User: The target is a tail assembly protein. Where does the starting antibody Fv sit on it?

Target: MIVTAQHLHTVPTWTTRQGYCHRQAREFFKRHGLDWMAFLRDGIEADVLVATGDALALKLVEHARQEIADGR

Starting design: VH: EVQLVESGGGLVQPGGSLRLSCAASGFTFSNYSMNWVRQAPGKGLEWVGQIRGRYLSYTTHYAESVKGRFTISRDDSKNSLYLQMNSLKTEDTAVYYCARPYYDPADEDYWGQGTTVTVSS VL: DIVMTQTPLSLSVTPGQPASISCKSSQSLGKGYASQFFNWVLQKPGQSPQRLIYEISNRASGVPDRFSGSGSGTDFTLKISRVEAEDVGVYYCMQGLRGTTFGQGTKLEIK

Folding the sequences together gives this model.
């Protein structure tokens, strides 16, 4: 399953705004040695995000699964 | 220190084949996507194609000008990138560079020194 | 396909004088994450290409501050405030968003 930048923009947060901060997401990718440029272009395999163990990454993966299940 | 070294260039006739290699060192090769870029004599840079790393399932992408004739492959156990060029044309004459794309725009880019391919009768 | 068009294709500049190179893209690269895919590249004589500017306006490591990039939308500019002899070479704009495409190149020479 591919997690995309669109999923990043639409993930529910505890605030009234949707989406994770792009600067923080870019820093997360750098911290874990992940390809930020490929993510922006094509997305990333969900298994890679799950392997980080990061709670926000796991929430993003769950959001992406729900979006795909709903046909979005 | 990241190093990329191309080899396998030479003189070949139109319709012939040639295989280029790129030896990589100084980084975890299997994690990175890799590019081929070429430059014809007296002309500008032209992207040839890319092969993704293991986290993107090793998918390949090609410029339209080489699609169907060129094949990019890699052997992560040998830290090597390859370009198989078939049905060569005189317009394929160029210096061929391998390059490591950066993960973040702020990261350093890395290019090899190039290997020369001449397609001529 | 995103076409990158540079002007001029050649510059001859007296040392110490400014230089300016324009790049126009066939699609907008100046907003959102698309801007992260816009670069300026320099190829000095006899050398491999090297990145000069990333994300429209950020200098790559080791690039002197006489180089600056700017732009938005489809229009981008590289400026050299005072050209030096070491600046000779061919300058390319490039995008990596949809495949990779380079401009035609601008050859900079010293008068």
């Amino acid at each position: 399953m591919i997690v995309t930048a669109q999923h990043l923009h639409t993930v529910p947060t505890w605030t009234t705004r949707q989406g994770y901060c792009h600067r923080q997401a870019r820093e997360f990718f750098k911290r874990h040695g992940l390809d930020w440029m490929a993510f922006l272009r094509d997305g990333i395999e969900a298994d890679v995000l799950v392997a980080t163990g990061d709670a926000l990454a796991l929430k993003l993966v769950e959001h992406a699964r729900q979006e795909i299940a709903d046909g979005r | 220190e990241v190093q990329l070294v191309e080899s396998g260039g030479g003189l070949v006739q139109p319709g012939g084949s040639l295989r280029l290699s790129c030896a990589a060192s100084g980084f975890t090769f299997s994690n990175y996507s890799m590019n081929w870029v070429r430059q014809a004599p007296g002309k500008g840079l032209e992207w040839v194609g890319q092969i993704r790393g293991r986290y993107l399932s090793y998918t390949t992408h090609y410029a339209e000008s080489v699609k169907g004739r060129f094949t990019i492959s890699r052997d992560d156990s040998k830290n090597s990138l390859y370009l198989q060029m078939n049905s060569l044309k005189t317009e394929d004459t160029a210096v061929y560079y391998c390059a490591r794309p950066y993960y973040d725009p702020a990261d350093e880019d890395y290019w090899g020194q190039g290997t020369t391919v001449t397609v001529s009768s | 396909d995103i076409v990158m068009t540079q002007t001029p294709l050649s510059l001859s500049v007296t040392p110490g004088q400014p230089a300016s190179i324009s790049c126009k893209s066939s699609q907008s690269l100046g907003k959102g994450y698309a801007s992260q895919f816009f670069n300026w590249v320099l190829q000095k004589p006899g050398q491999s290409p090297q990145r000069l500017i990333y994300e429209i306006s950020n200098r790559a490591s080791g690039v002197p501050d006489r180089f600056s990039g700017s732009g938005s939308g489809t229009d981008f500019t590289l400026k050299i405030s005072r050209v030096e002899a070491e600046d000779v070479g061919v300058y390319y704009c490039m995008q990596g968003l949809r495949g990779t495409t380079f401009g035609q190149g601008t050859k900079l020479e010293i008068k």

Reply: It covers helices and loops where target M37 and L40 lie among charged residues, including R26, R41 and D42. Structures and binding changes alike come from a model's assessment of each variant, not from measurement. Binder residues are marked heavy or light, and each chain is numbered sequentially.

User: Would light Q36A strengthen the binder's grip?

Reply: No, the predicted grip weakens. The glutamine in CDR-L1 hydrogen-bonds to target R26 and W36, which alanine's side chain cannot do. The variant has no reliable pose.

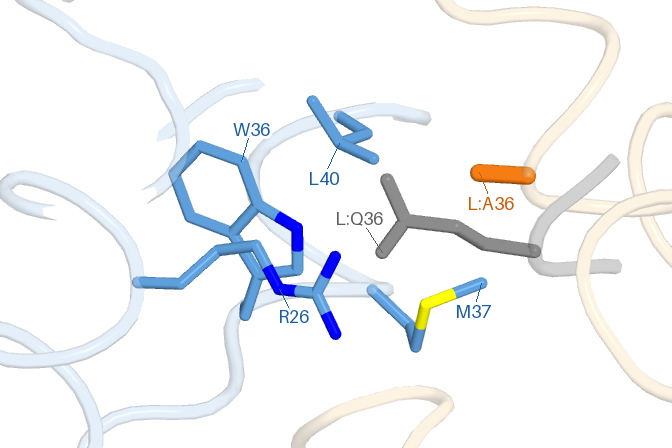
Light Q36A, old side chain gray and new orange, with target R26, W36, M37 and L40 in blue. The close-ups each come from a single predicted structure, whose polar contacts are dashed; the discussion ignores those that don't recur across predictions.

User: Say whether heavy S57G with D104R hurts or helps.

Reply: It hurts predicted binding badly, leaving the pose uncertain. Heavy S57 only grazes target E45, but heavy D104 in CDR-H3 forms a salt bridge with target R26, which arginine would plausibly repel.

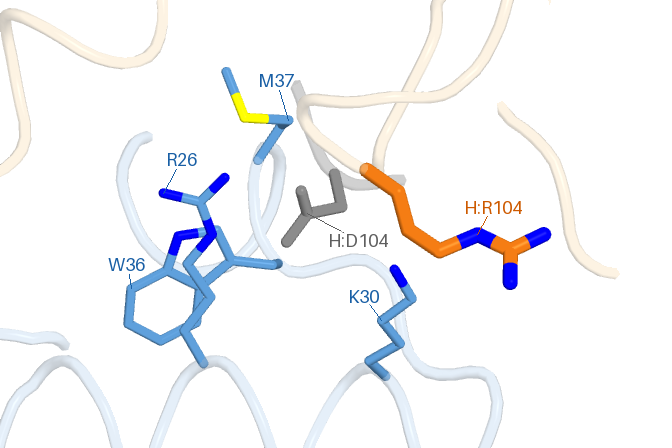
Heavy D104R, overlaid on the earlier pose, near target R26 and K30.

User: What is expected from heavy Y102S and Y103F with light Q36W and L97R?

Reply: Probably much diminished binding, without a dependable pose. Originally, heavy Y102 rests on target M37, heavy Y103 lines target G33 to D35, and light L97 brushes target R41. Light Q36's hydrogen bonds are also at stake, so no single mutation can be blamed.

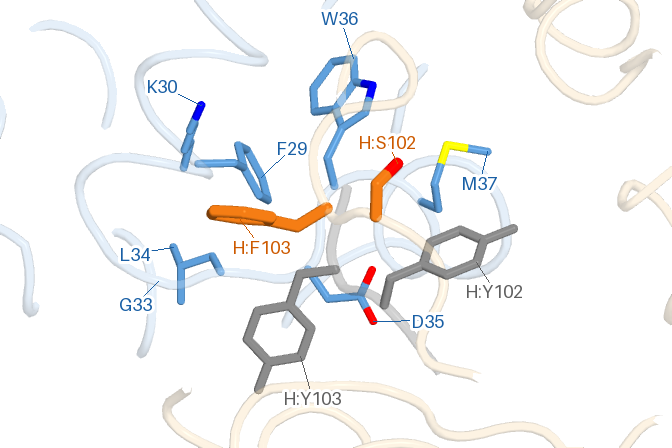
Heavy Y103F and Y102S beside target G33 to M37.

User: What happens with heavy D107Y plus light Y33F, E55N and L97D?

Reply: Predicted binding decreases sharply, and placement is unresolved. Heavy D107 and light L97 hardly reach the target. Losing light Y33's hydrogen bond to target H9 and light E55's salt bridge to target R26 may matter more.

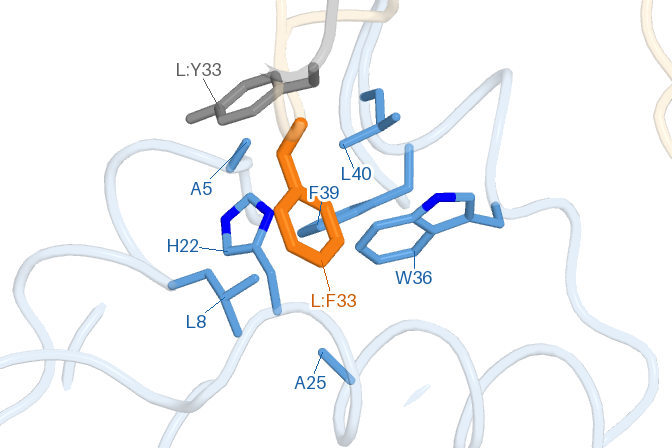
Light Y33F, overlaid on the earlier pose, near target A5, H22 and L40.

User: How does light Q36Y affect the bound state?

Reply: The modelled complex is greatly destabilised, with no trustworthy geometry. Since alanine also loses, the spot beside target R26 and W36 seems to prefer a medium-sized polar side chain.

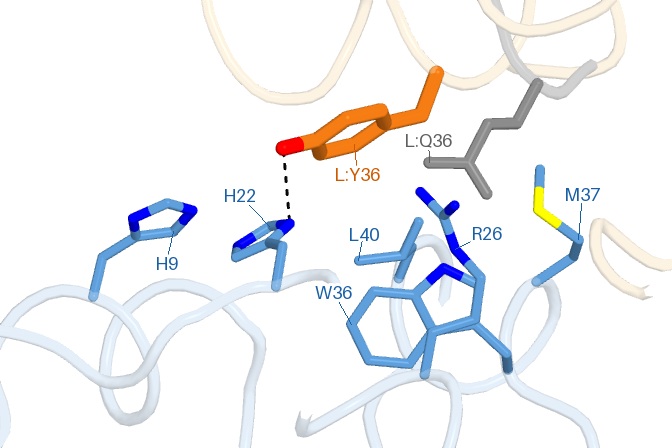
Light Q36Y among target H22, R26, W36 and L40.

User: Would heavy P105I strengthen the grip?

Reply: No, the predicted grip is far weaker and the pose unclear. Proline nestles against target R26 and M37, and its ring may also hold CDR-H3 in shape.

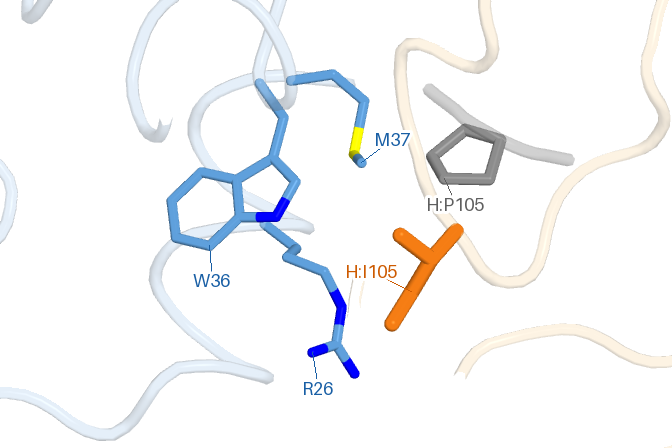
Heavy P105I with target R26, W36 and M37.

User: Does heavy R52Y hurt or help?

Reply: It helps predicted binding greatly, and this variant becomes the current lead. The CDR-H2 arginine pairs with target D42 but sits near positive R41. Tyrosine presumably relieves that repulsion while packing against target A38 and D42 and hydrogen-bonding to R41 and D42. Nearby, heavy Y55 gains a backbone hydrogen bond with target E45.

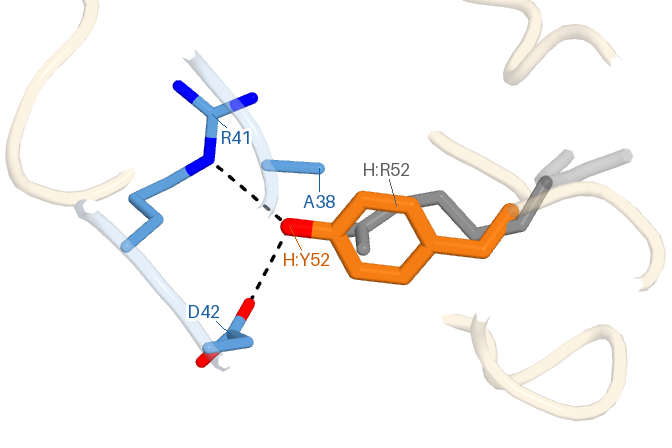
Heavy R52Y with target A38, R41 and D42.

User: What is the expected outcome of light E55D?

Reply: Probably much poorer binding than the current lead, with no settled pose. Aspartate keeps the charge but is one carbon shorter, so the salt bridge from CDR-L2 to target R26 may depend on reach.

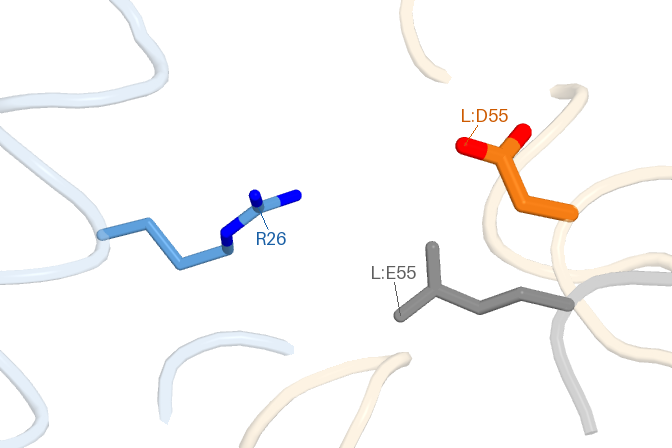
Light E55D with target R26.

User: What happens with heavy Y103D, P105D and A106D plus light G96S?

Reply: Computed binding drops steeply, and the new contacts are uncertain. Three added acids crowd CDR-H3, replacing two packing rings and an alanine that skims target R26. Serine might also disturb light G96's backbone hydrogen bond to target R41.

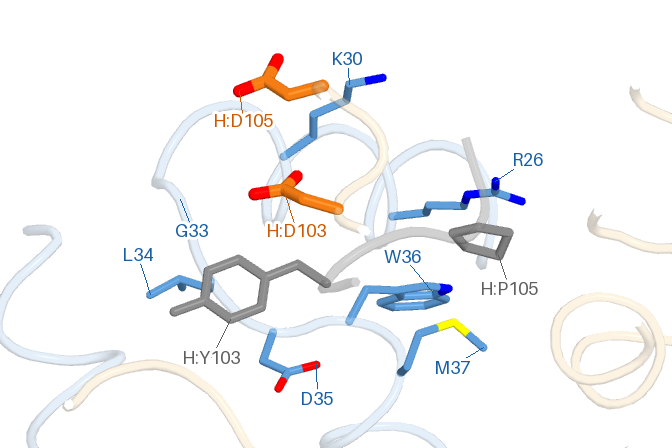
Heavy Y103D and P105D, overlaid on the earlier pose, near target R26, D35 and M37.

User: How would you characterise light F37Y with E55S?

Reply: The modelled complex is strongly destabilised and cannot be placed reliably. Serine gives up the salt bridge to target R26, while tyrosine adds a hydroxyl where light F37 meets target M37, L40 and R41. Either could be costly.

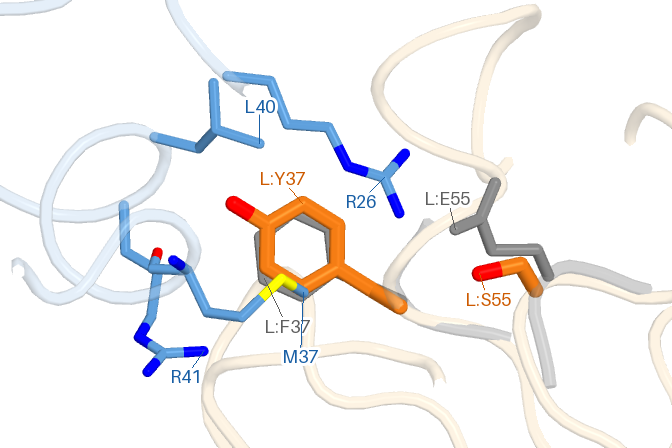
Light F37Y and E55S, overlaid on the earlier pose, near target R26, M37, L40 and R41.

User: Would heavy L56F with S57R strengthen the grip?

Reply: Yes, predicted binding strengthens, and both join the current lead. Leucine touches target A38, D42 and G43, whereas phenylalanine spreads across D35, A38, F39 and I44. Arginine turns a hydrogen bond with target E45 into a salt bridge. Together they apparently outweigh hydrogen bonds lost elsewhere, including heavy Y52's to target R41 and light Q36's to target R26.

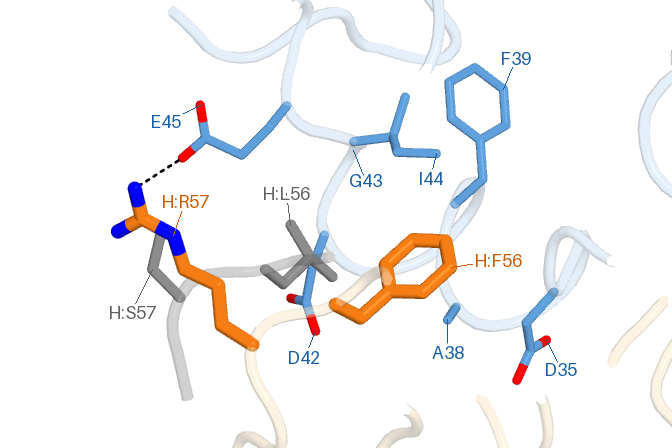
Heavy L56F and S57R with target A38, F39, I44 and E45.

User: Do heavy Y55F, Y103W and D104E with light F37I hurt or help?

Reply: They hurt, by prediction. Heavy F55 keeps its packing, heavy W103 hydrogen-bonds to target D35 but loses the backbone bond to target W36, and heavy E104 adds a salt bridge to target K30. Light I37 abandons target L40 and R41 and scarcely reaches M37, possibly outweighing the gains.

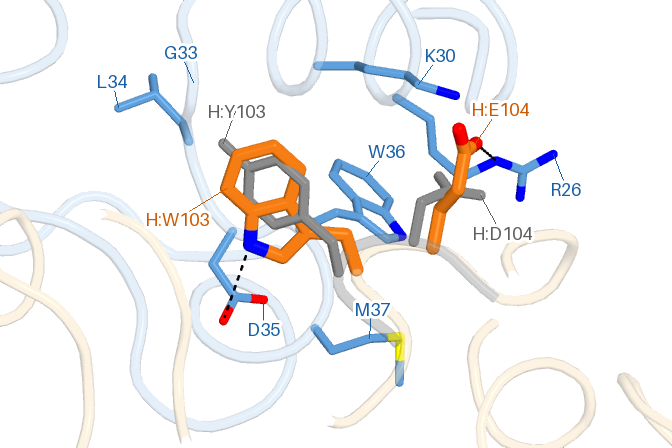
Heavy Y103W and D104E with target R26, K30 and D35.

User: What is expected from heavy Y52G?

Reply: Probably far weaker binding. Glycine loses the packing against target A38 and D42 and the hydrogen bond to D42. Heavy H61 picks up a bond to that aspartate, apparently without replacing the ring's contribution.

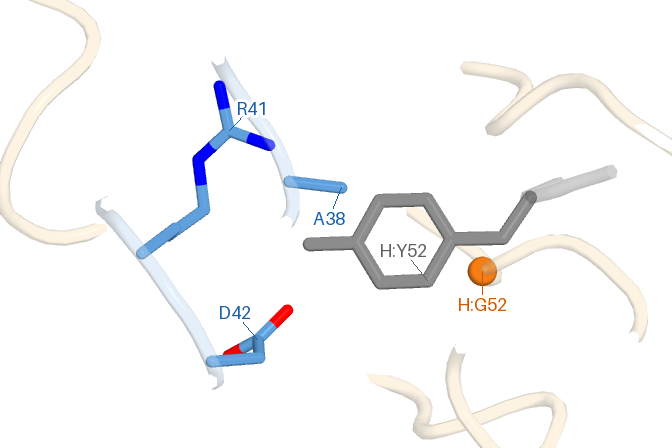
Heavy Y52G with target A38, R41 and D42.

User: If heavy Y32S is introduced, what happens?

Reply: Predicted binding stays about level, and the current lead stands. Neither residue at this CDR-H1 position makes lasting contact with the target.

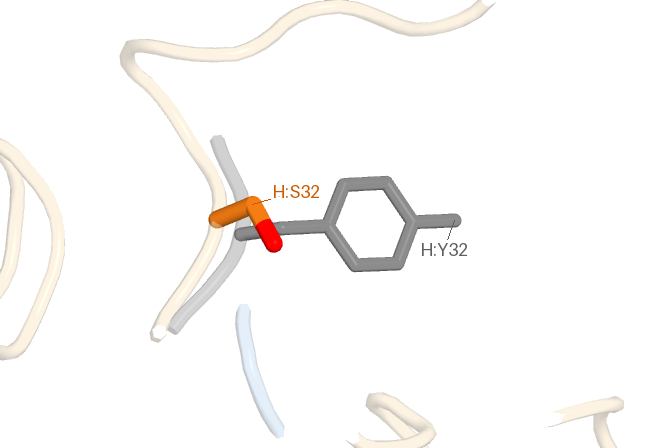
Heavy Y32S, with no target residue close enough to draw.

User: How do heavy F56Y, R57S and Y103D with light Q36Y affect the bound state?

Reply: It is heavily destabilised in the model, and the pose shifts. Heavy Y56 moves toward target G43, heavy S57 lets go of target E45, and heavy D103 lacks the backbone bonds to target W36 and M37. Light Y36 still packs, but without glutamine's hydrogen bonds to target H22 and W36.

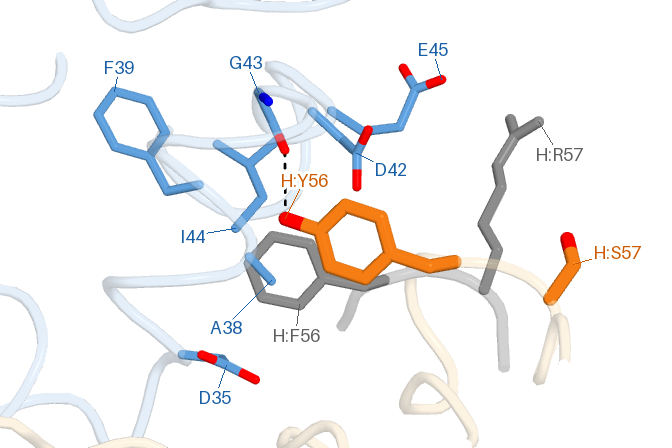
Heavy F56Y and R57S with target A38, G43 and E45.

User: Would heavy Y32S and Y103D with light K31V and Q36E strengthen the grip?

Reply: Yes, predicted binding strengthens, and all four enter the current lead. Light E36 keeps glutamine's hydrogen bonds and adds a salt bridge to target R26. Heavy D103 loses contact with target G33 and L34 but retains the backbone bonds to W36 and M37. Heavy S32 and light V31 stay off the interface. The salt bridge is a plausible cause, though no variant isolates it.

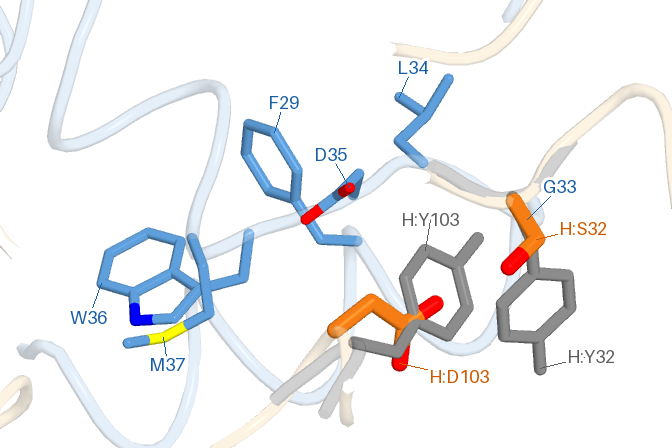
Heavy Y103D and Y32S with target G33 to M37.

User: Say whether heavy Y52H with Y102A hurts or helps.

Reply: It hurts computed binding severely. Histidine keeps the hydrogen bond to target D42 but no longer packs against it, and alanine hardly reaches target M37. Both losses may contribute.

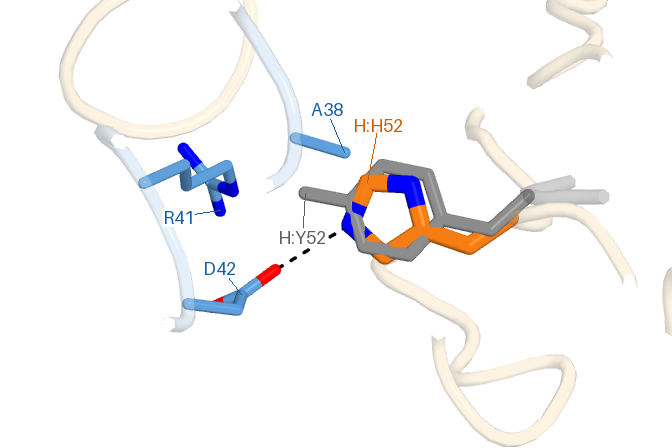
Heavy Y52H with target A38, R41 and D42.

User: What is the expected outcome of heavy D103L?

Reply: Probably unchanged binding, so the current lead stays. Leucine likewise rests on target D35 and keeps the backbone bonds to W36 and M37, suggesting the backbone matters most here. Heavy D104 and D107 lose their salt bridges to target R26 and K30, and the contacts do not explain why that costs so little.

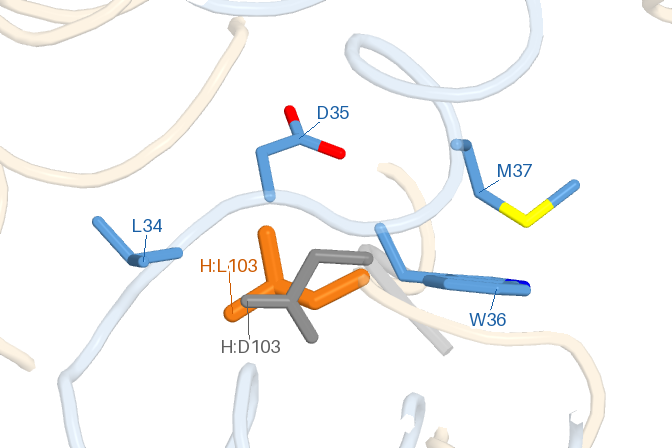
Heavy D103L with target L34 to M37.

User: Which design is best overall, and what does this target want?

Reply: The best carries heavy Y32S, R52Y, L56F, S57R and Y103D with light K31V and Q36E, and is predicted to bind far better than the start.

Final design: VH: EVQLVESGGGLVQPGGSLRLSCAASGFTFSNSSMNWVRQAPGKGLEWVGQIYGRYFRYTTHYAESVKGRFTISRDDSKNSLYLQMNSLKTEDTAVYYCARPYDDPADEDYWGQGTTVTVSS VL: DIVMTQTPLSLSVTPGQPASISCKSSQSLGVGYASEFFNWVLQKPGQSPQRLIYEISNRASGVPDRFSGSGSGTDFTLKISRVEAEDVGVYYCMQGLRGTTFGQGTKLEIK

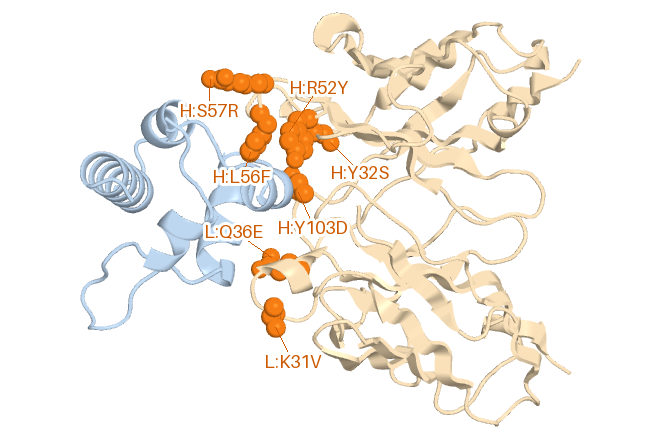
The final complex, target pale blue and binder pale orange, with side chains changed from the start as orange spheres.

The predictions favor tyrosine at heavy 52 against target A38 and D42, the clearest single gain. Beside it, they favor phenylalanine at heavy 56 together with arginine at heavy 57, which pairs with target E45. Around target R26 they favor acids: heavy D104 and glutamates at light 36 and 55. Target M37 appears to need the rings of heavy Y102, heavy P105 and light F37, while heavy 103 seems adaptable provided its backbone bonds survive.

They argue against arginine or glycine at heavy 52, alanine or tyrosine at light 36, a shorter acid at light 55, and stripping away the rings that cover target M37.